# Fitting a Nanobody to a Biotinyl-Binding Domain

How can a binder cover exposed hydrophobic side chains without stranding the charged groups that lie among them? This is the problem posed by a patch of strands and loops on the biotinyl-binding domain of acetyl-CoA carboxylase from *Dictyostelium discoideum*. Every structure and binding outcome here comes from computation, not experiment.

Target sequence: FSQEYDPSILRTSSPGKLVRYLVDDGSLVVKGTPFAEIEVMKMYMPLLVPEKGIIKFVLTEGSVMAPGAIIANLE

Starting nanobody: QLQLVESGGGLVQAGGSLRLSCTASGSVYSMGWFRQGPGKEREFVAYIRWSGGSAYYADSVKGRFTISRDNAKNTLYLQMNSLKSEDTAVYYCAAVGDGPRGGNWVWGKGTRVTVSS

Here is the predicted structure of the unmutated complex.
Amino acid sequence: FSQEYDPSILRTSSPGKLVRYLVDDGSLVVKGTPFAEIEVMKMYMPLLVPEKGIIKFVLTEGSVMAPGAIIANLE
Amino acid sequence: QLQLVESGGGLVQAGGSLRLSCTASGSVYSMGWFRQGPGKEREFVAYIRWSGGSAYYADSVKGRFTISRDNAKNTLYLQMNSLKSEDTAVYYCAAVGDGPRGGNWVWGKGTRVTVSS
């Protein structure tokens, strides 16, 4: 599948579960902000925002994710 | 309203160590440390889940900093070893509350760390 990098599209690199967002939908976030916690193989880890922007959620908390799945967008 | 009180900042020689503390006034889902150096944007340092003990670090501090928690005291720690001049910053404790809906990060006032050469 596509390998093109777009920092405005927030993806998971690993399969797993979106446990919870750590920011509010529609809020301004800065580079490095942990915006979501995911579960991968029974370990929990944060996903970080790669650039400043307004975050817009795509996935619902609790969703199961394939590698490369879109979680949220930056606008 | 969740409130955070940091302490432990100060002046330290390069190569030295400091331990930061942060006490939260309410239930938290996760906590972390951020920092803002002179003339720089705030950057992520470390993250810990309040349940389960998972921790995650920025690449720039891996192996030198350790985030930890004491749930009984509702207190977050950051052990900073092998400090470098580049670690000079105001360090902010931050937390996400443990509510039924998500919240954004709540920030402490910060504690200043100065690393002298």

Numbering runs sequentially along each chain, not by an antibody scheme. Each variant is compared with the baseline, the best design so far.

## R49→V

Binder R49 forms a salt bridge with target E37 and rests against target Y44. Substituting valine is predicted to be very harmful, so arginine stays. The variant cannot be placed reliably on the target, plausibly because a short, neutral side chain cannot supply the charge pairing.

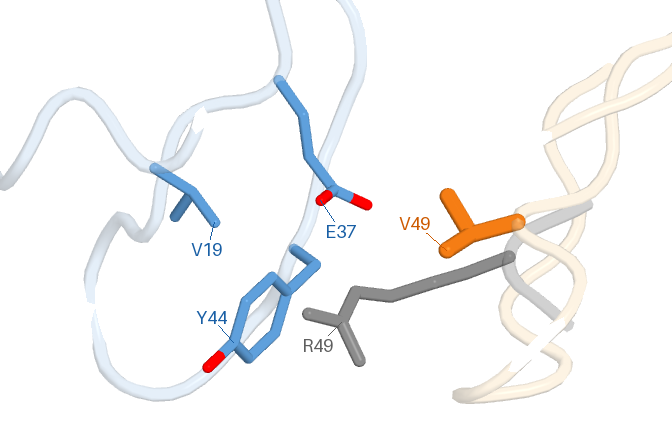
R49→V, with the old side chain gray, the new one orange, and target V19, E37 and Y44 blue. Dashes in these pictures mark polar contacts in a single prediction; the discussion ignores those that don't recur across predictions.

## G103→K

Binder G103 only grazes target R20, L22, V23 and D24. Lysine is expected to help, and it enters the baseline. Its contacts are just as faint, although binder Y56 now meets target M45. Direct contacts do not explain the gain; replacing glycine may restrain the loop.

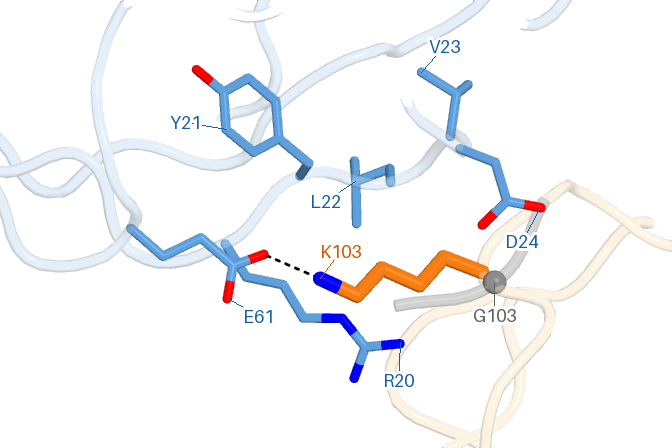
G103→K beside target R20 through D24 and E61.

## A55→T/G97→E/G99→T/K103→S

Binder A55 and G99 have no lasting target contact, G97 hydrogen-bonds through its backbone to target R20, and K103 skims the surface. Together, the substitutions are predicted to be slightly helpful, and all are kept.

E97 preserves the backbone bond, S103 adds one to target D24, T99 brushes target R20, and T55 remains unengaged. The new bond may contribute, but no substitution can be credited alone.

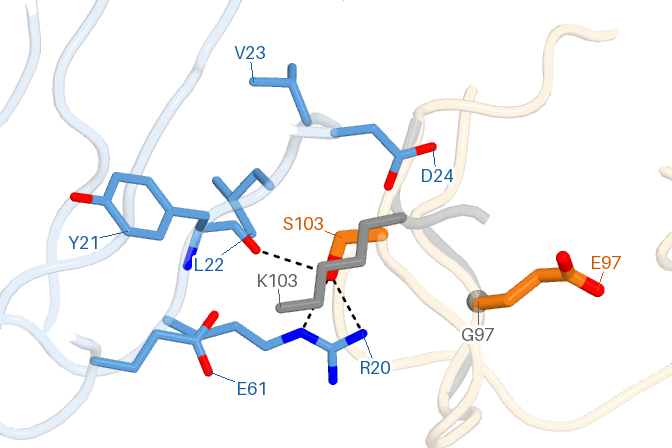
K103→S and G97→E with target R20 through D24 and E61.

## Y29→E

Binder Y29 lies against target R20, L22 and E37 and hydrogen-bonds to E37. Glutamate is expected to hurt badly and is not kept. It makes only glancing contact with R20, and although binder S30 gains a bond to that arginine, binder E97 loses one. The likely cost is removing a broad ring while putting negative charge near target E37.

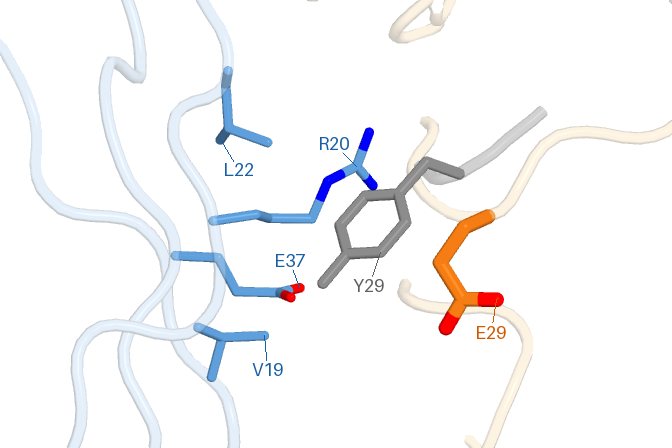
Y29→E with target V19, R20, L22 and E37.

## S54→I/V96→G/S103→R/N104→M

Binder S54 contacts target Y44, V96 contacts target L22, S103 bonds to target D24, and N104 lightly touches target L22 through D24. This combination is predicted to be very harmful, leaving the baseline unchanged.

I54 still meets Y44 and M104 grazes L22, but G96 and binder Y47 both lose their packing with L22. R103 gains a salt bridge to target E61 while approaching the like charge of target R20. Poorer packing or repulsion could outweigh the added bonds, though this variant cannot separate the causes.

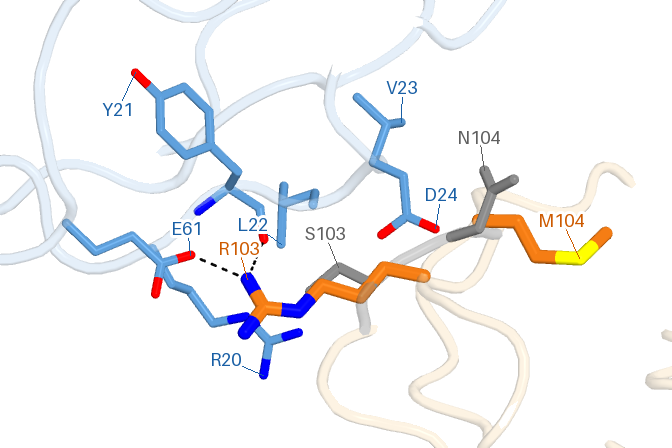
S103→R and N104→M with target R20 through D24 and E61.

## Y29→W

Binder Y29 spans target R20, L22 and E37. Tryptophan is predicted to be harmless but no real improvement, so tyrosine remains. W29 keeps the hydrogen bond to E37 and trades L22 for target V19. Elsewhere, binder N104 gains bonds to target D24, while binder E97 loses its bond to R20. An aromatic ring bearing a hydrogen-bond donor seems to suit position 29.

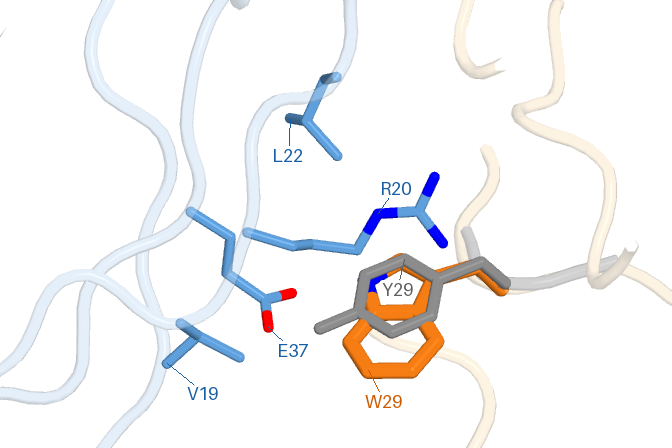
Y29→W with target V19, R20, L22 and E37.

## G102→P

Binder G102 makes marginal contact with target R20 and D24. Proline is predicted to be helpful and is carried forward. Its ring settles against target Y21, and binder N104 gains hydrogen bonds to target S27 and the D24 backbone, although binder S103 loses its own bond to D24. Proline restricts backbone rotation, so it may hold the loop in a favorable shape.

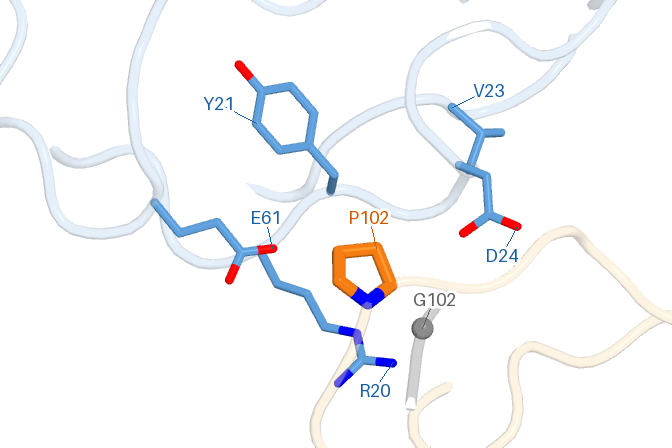
G102→P with target R20, Y21, V23, D24 and E61.

## G52→N

Binder G52 has no consistent partner on the target. Asparagine is predicted to be harmless, with too little effect to change the baseline. N52 just reaches target Y44, which binder S54 also contacts, while binder F44 loses target P34. Position 52 appears to be peripheral.

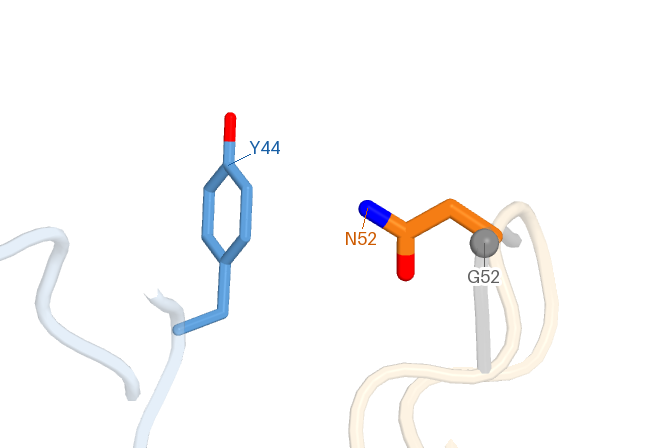
G52→N beside target Y44.

## P102→Y

Binder P102 sits against target Y21. Exchanging it for tyrosine is expected to hurt, so proline stays. Despite its size, Y102 merely brushes target R20 and D24. Binder E97 and T99 lose their backbone bonds to R20, and new contacts elsewhere apparently do not compensate. This suggests that loop shape matters more here than side-chain area.

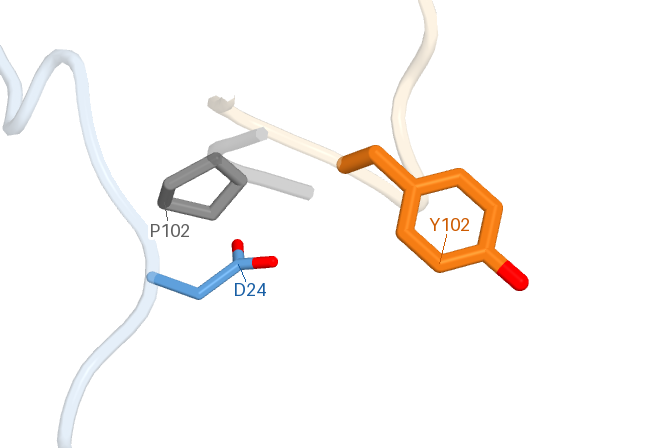
P102→Y near target D24, with the old binder superimposed on the new pose.

## W105→Y

Binder W105 covers target L22 and P34 and hydrogen-bonds to the P34 backbone. Even this conservative substitution is predicted to be very harmful, and it is discarded. Y105 touches both residues but lacks the bond, and binder N104 loses its bonds to target D24 and S27. The indole probably combines bulk and donor geometry in a way that tyrosine cannot.

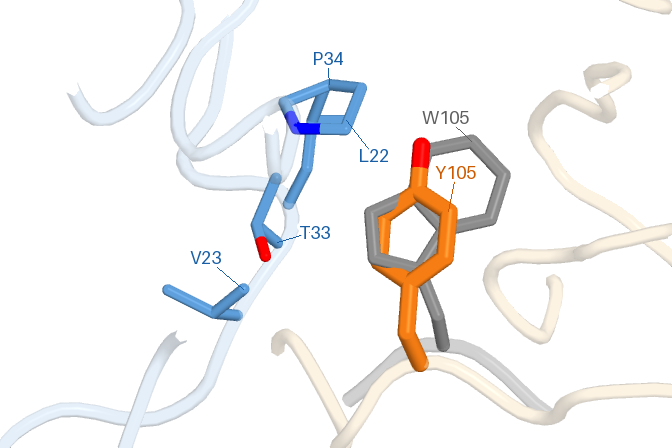
W105→Y with target L22, V23, T33 and P34.

## S103→G

Binder S103 now only skims target R20, L22, V23 and D24. Restoring glycine is expected to hurt, and serine is retained. G103 also makes little contact, but binder P102 parts from target Y21 and binder E97 loses its bond to R20. Like the earlier lysine result, this suggests that glycine leaves the loop too flexible.

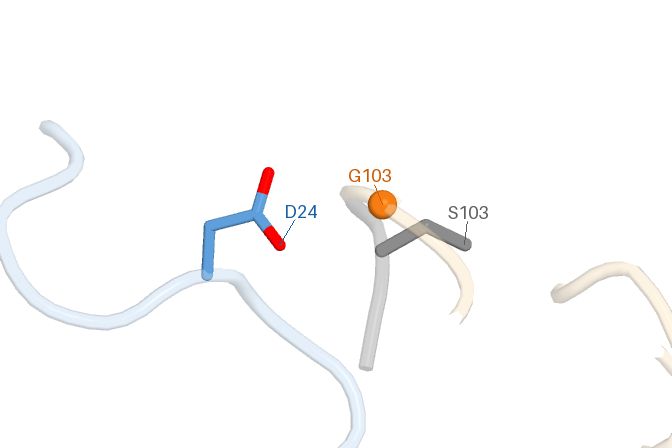
S103→G beside target D24.

## W105→S

Binder W105 bridges target L22 and P34, bonding to the latter's backbone. Serine is expected to hurt severely, so the baseline stands. No dependable binding arrangement emerges. Presumably such a small side chain replaces neither the ring's hydrophobic surface nor its reach.

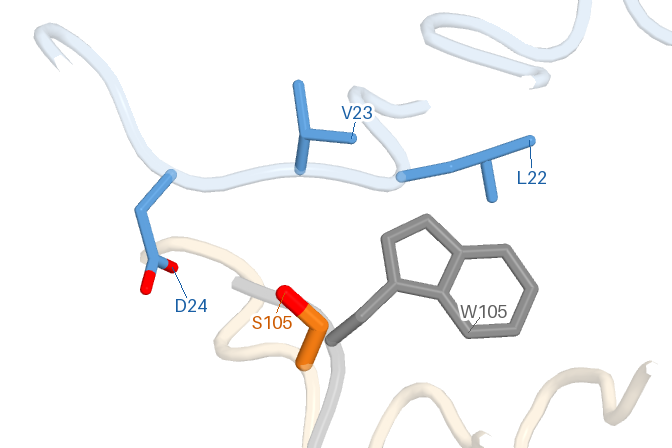
W105→S near target L22, V23 and D24, with the old binder superimposed on the new pose.

## R49→V in the updated baseline

Binder R49 still pairs with target E37 and leans on target Y44. Valine is again predicted to be very harmful and is rejected. The complex once more cannot be modelled with confidence, suggesting that the accumulated substitutions do not make up for losing this arginine.

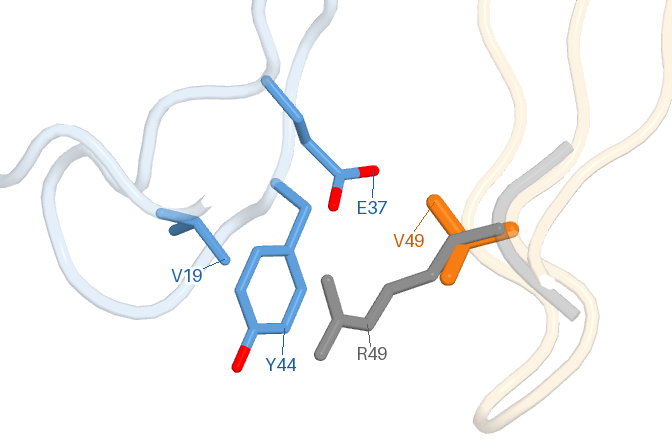
R49→V with target V19, E37 and Y44.

## V28→I/S51→D/T55→A/S103→G

Binder V28, S51 and T55 make no persistent target contact, and S103 makes only faint ones. The set is expected to hurt greatly and is not adopted.

I28, D51 and A55 remain unengaged. G103 gains a backbone bond to target D24, but binder E97 and T99 lose theirs to target R20. Glycine alone is already unfavorable and probably contributes; the contacts do not clearly explain the larger loss.

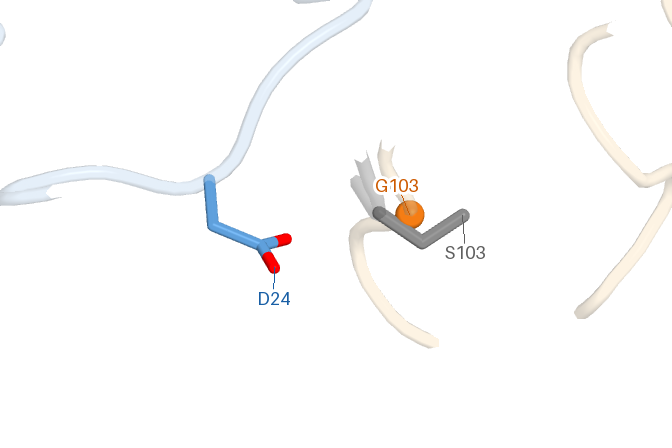
S103→G, from the combined variant, beside target D24.

## A55→T/G97→E/G99→T/G102→P/G103→S

These substitutions define the best design overall. Together they are expected to help greatly relative to the start, and the interface is modelled with confidence.

Final nanobody: QLQLVESGGGLVQAGGSLRLSCTASGSVYSMGWFRQGPGKEREFVAYIRWSGGSTYYADSVKGRFTISRDNAKNTLYLQMNSLKSEDTAVYYCAAVEDTPRPSNWVWGKGTRVTVSS

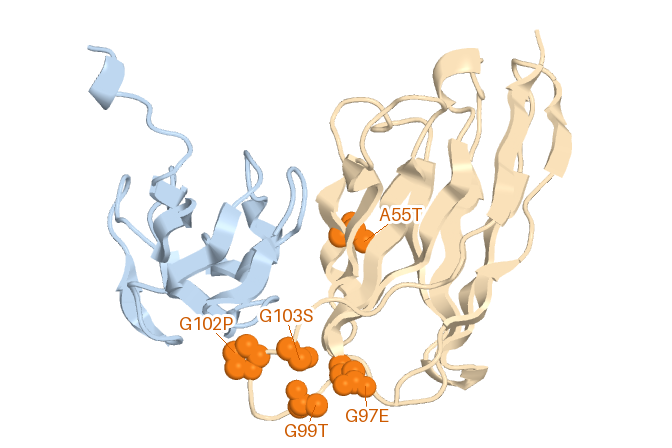
The final complex, with the target pale blue, the binder pale orange, and side chains that differ from the start as orange spheres.

## What this target wants

The predictions favor a binder that covers the target's hydrophobic L22, P34, M45, P46 and L48, here using binder F34, F44, Y47, Y56, V96 and W105. Of these, only position 105 is varied alone, and it strongly prefers tryptophan, which also bonds to the target backbone.

Target E37 is best served by arginine at binder position 49 and an aromatic hydrogen-bond donor, tyrosine or tryptophan, at 29, with binder Y47 adding a further bond. In the binder's long loop, the models favor proline at 102 and serine or lysine over glycine at 103. In the final design, that loop presents the backbones of 97 and 99 to target R20, and N104 to target D24 and S27.

The predictions argue against shrinking binder positions 49 or 105, placing an acid at 29, or loosening the loop with glycine.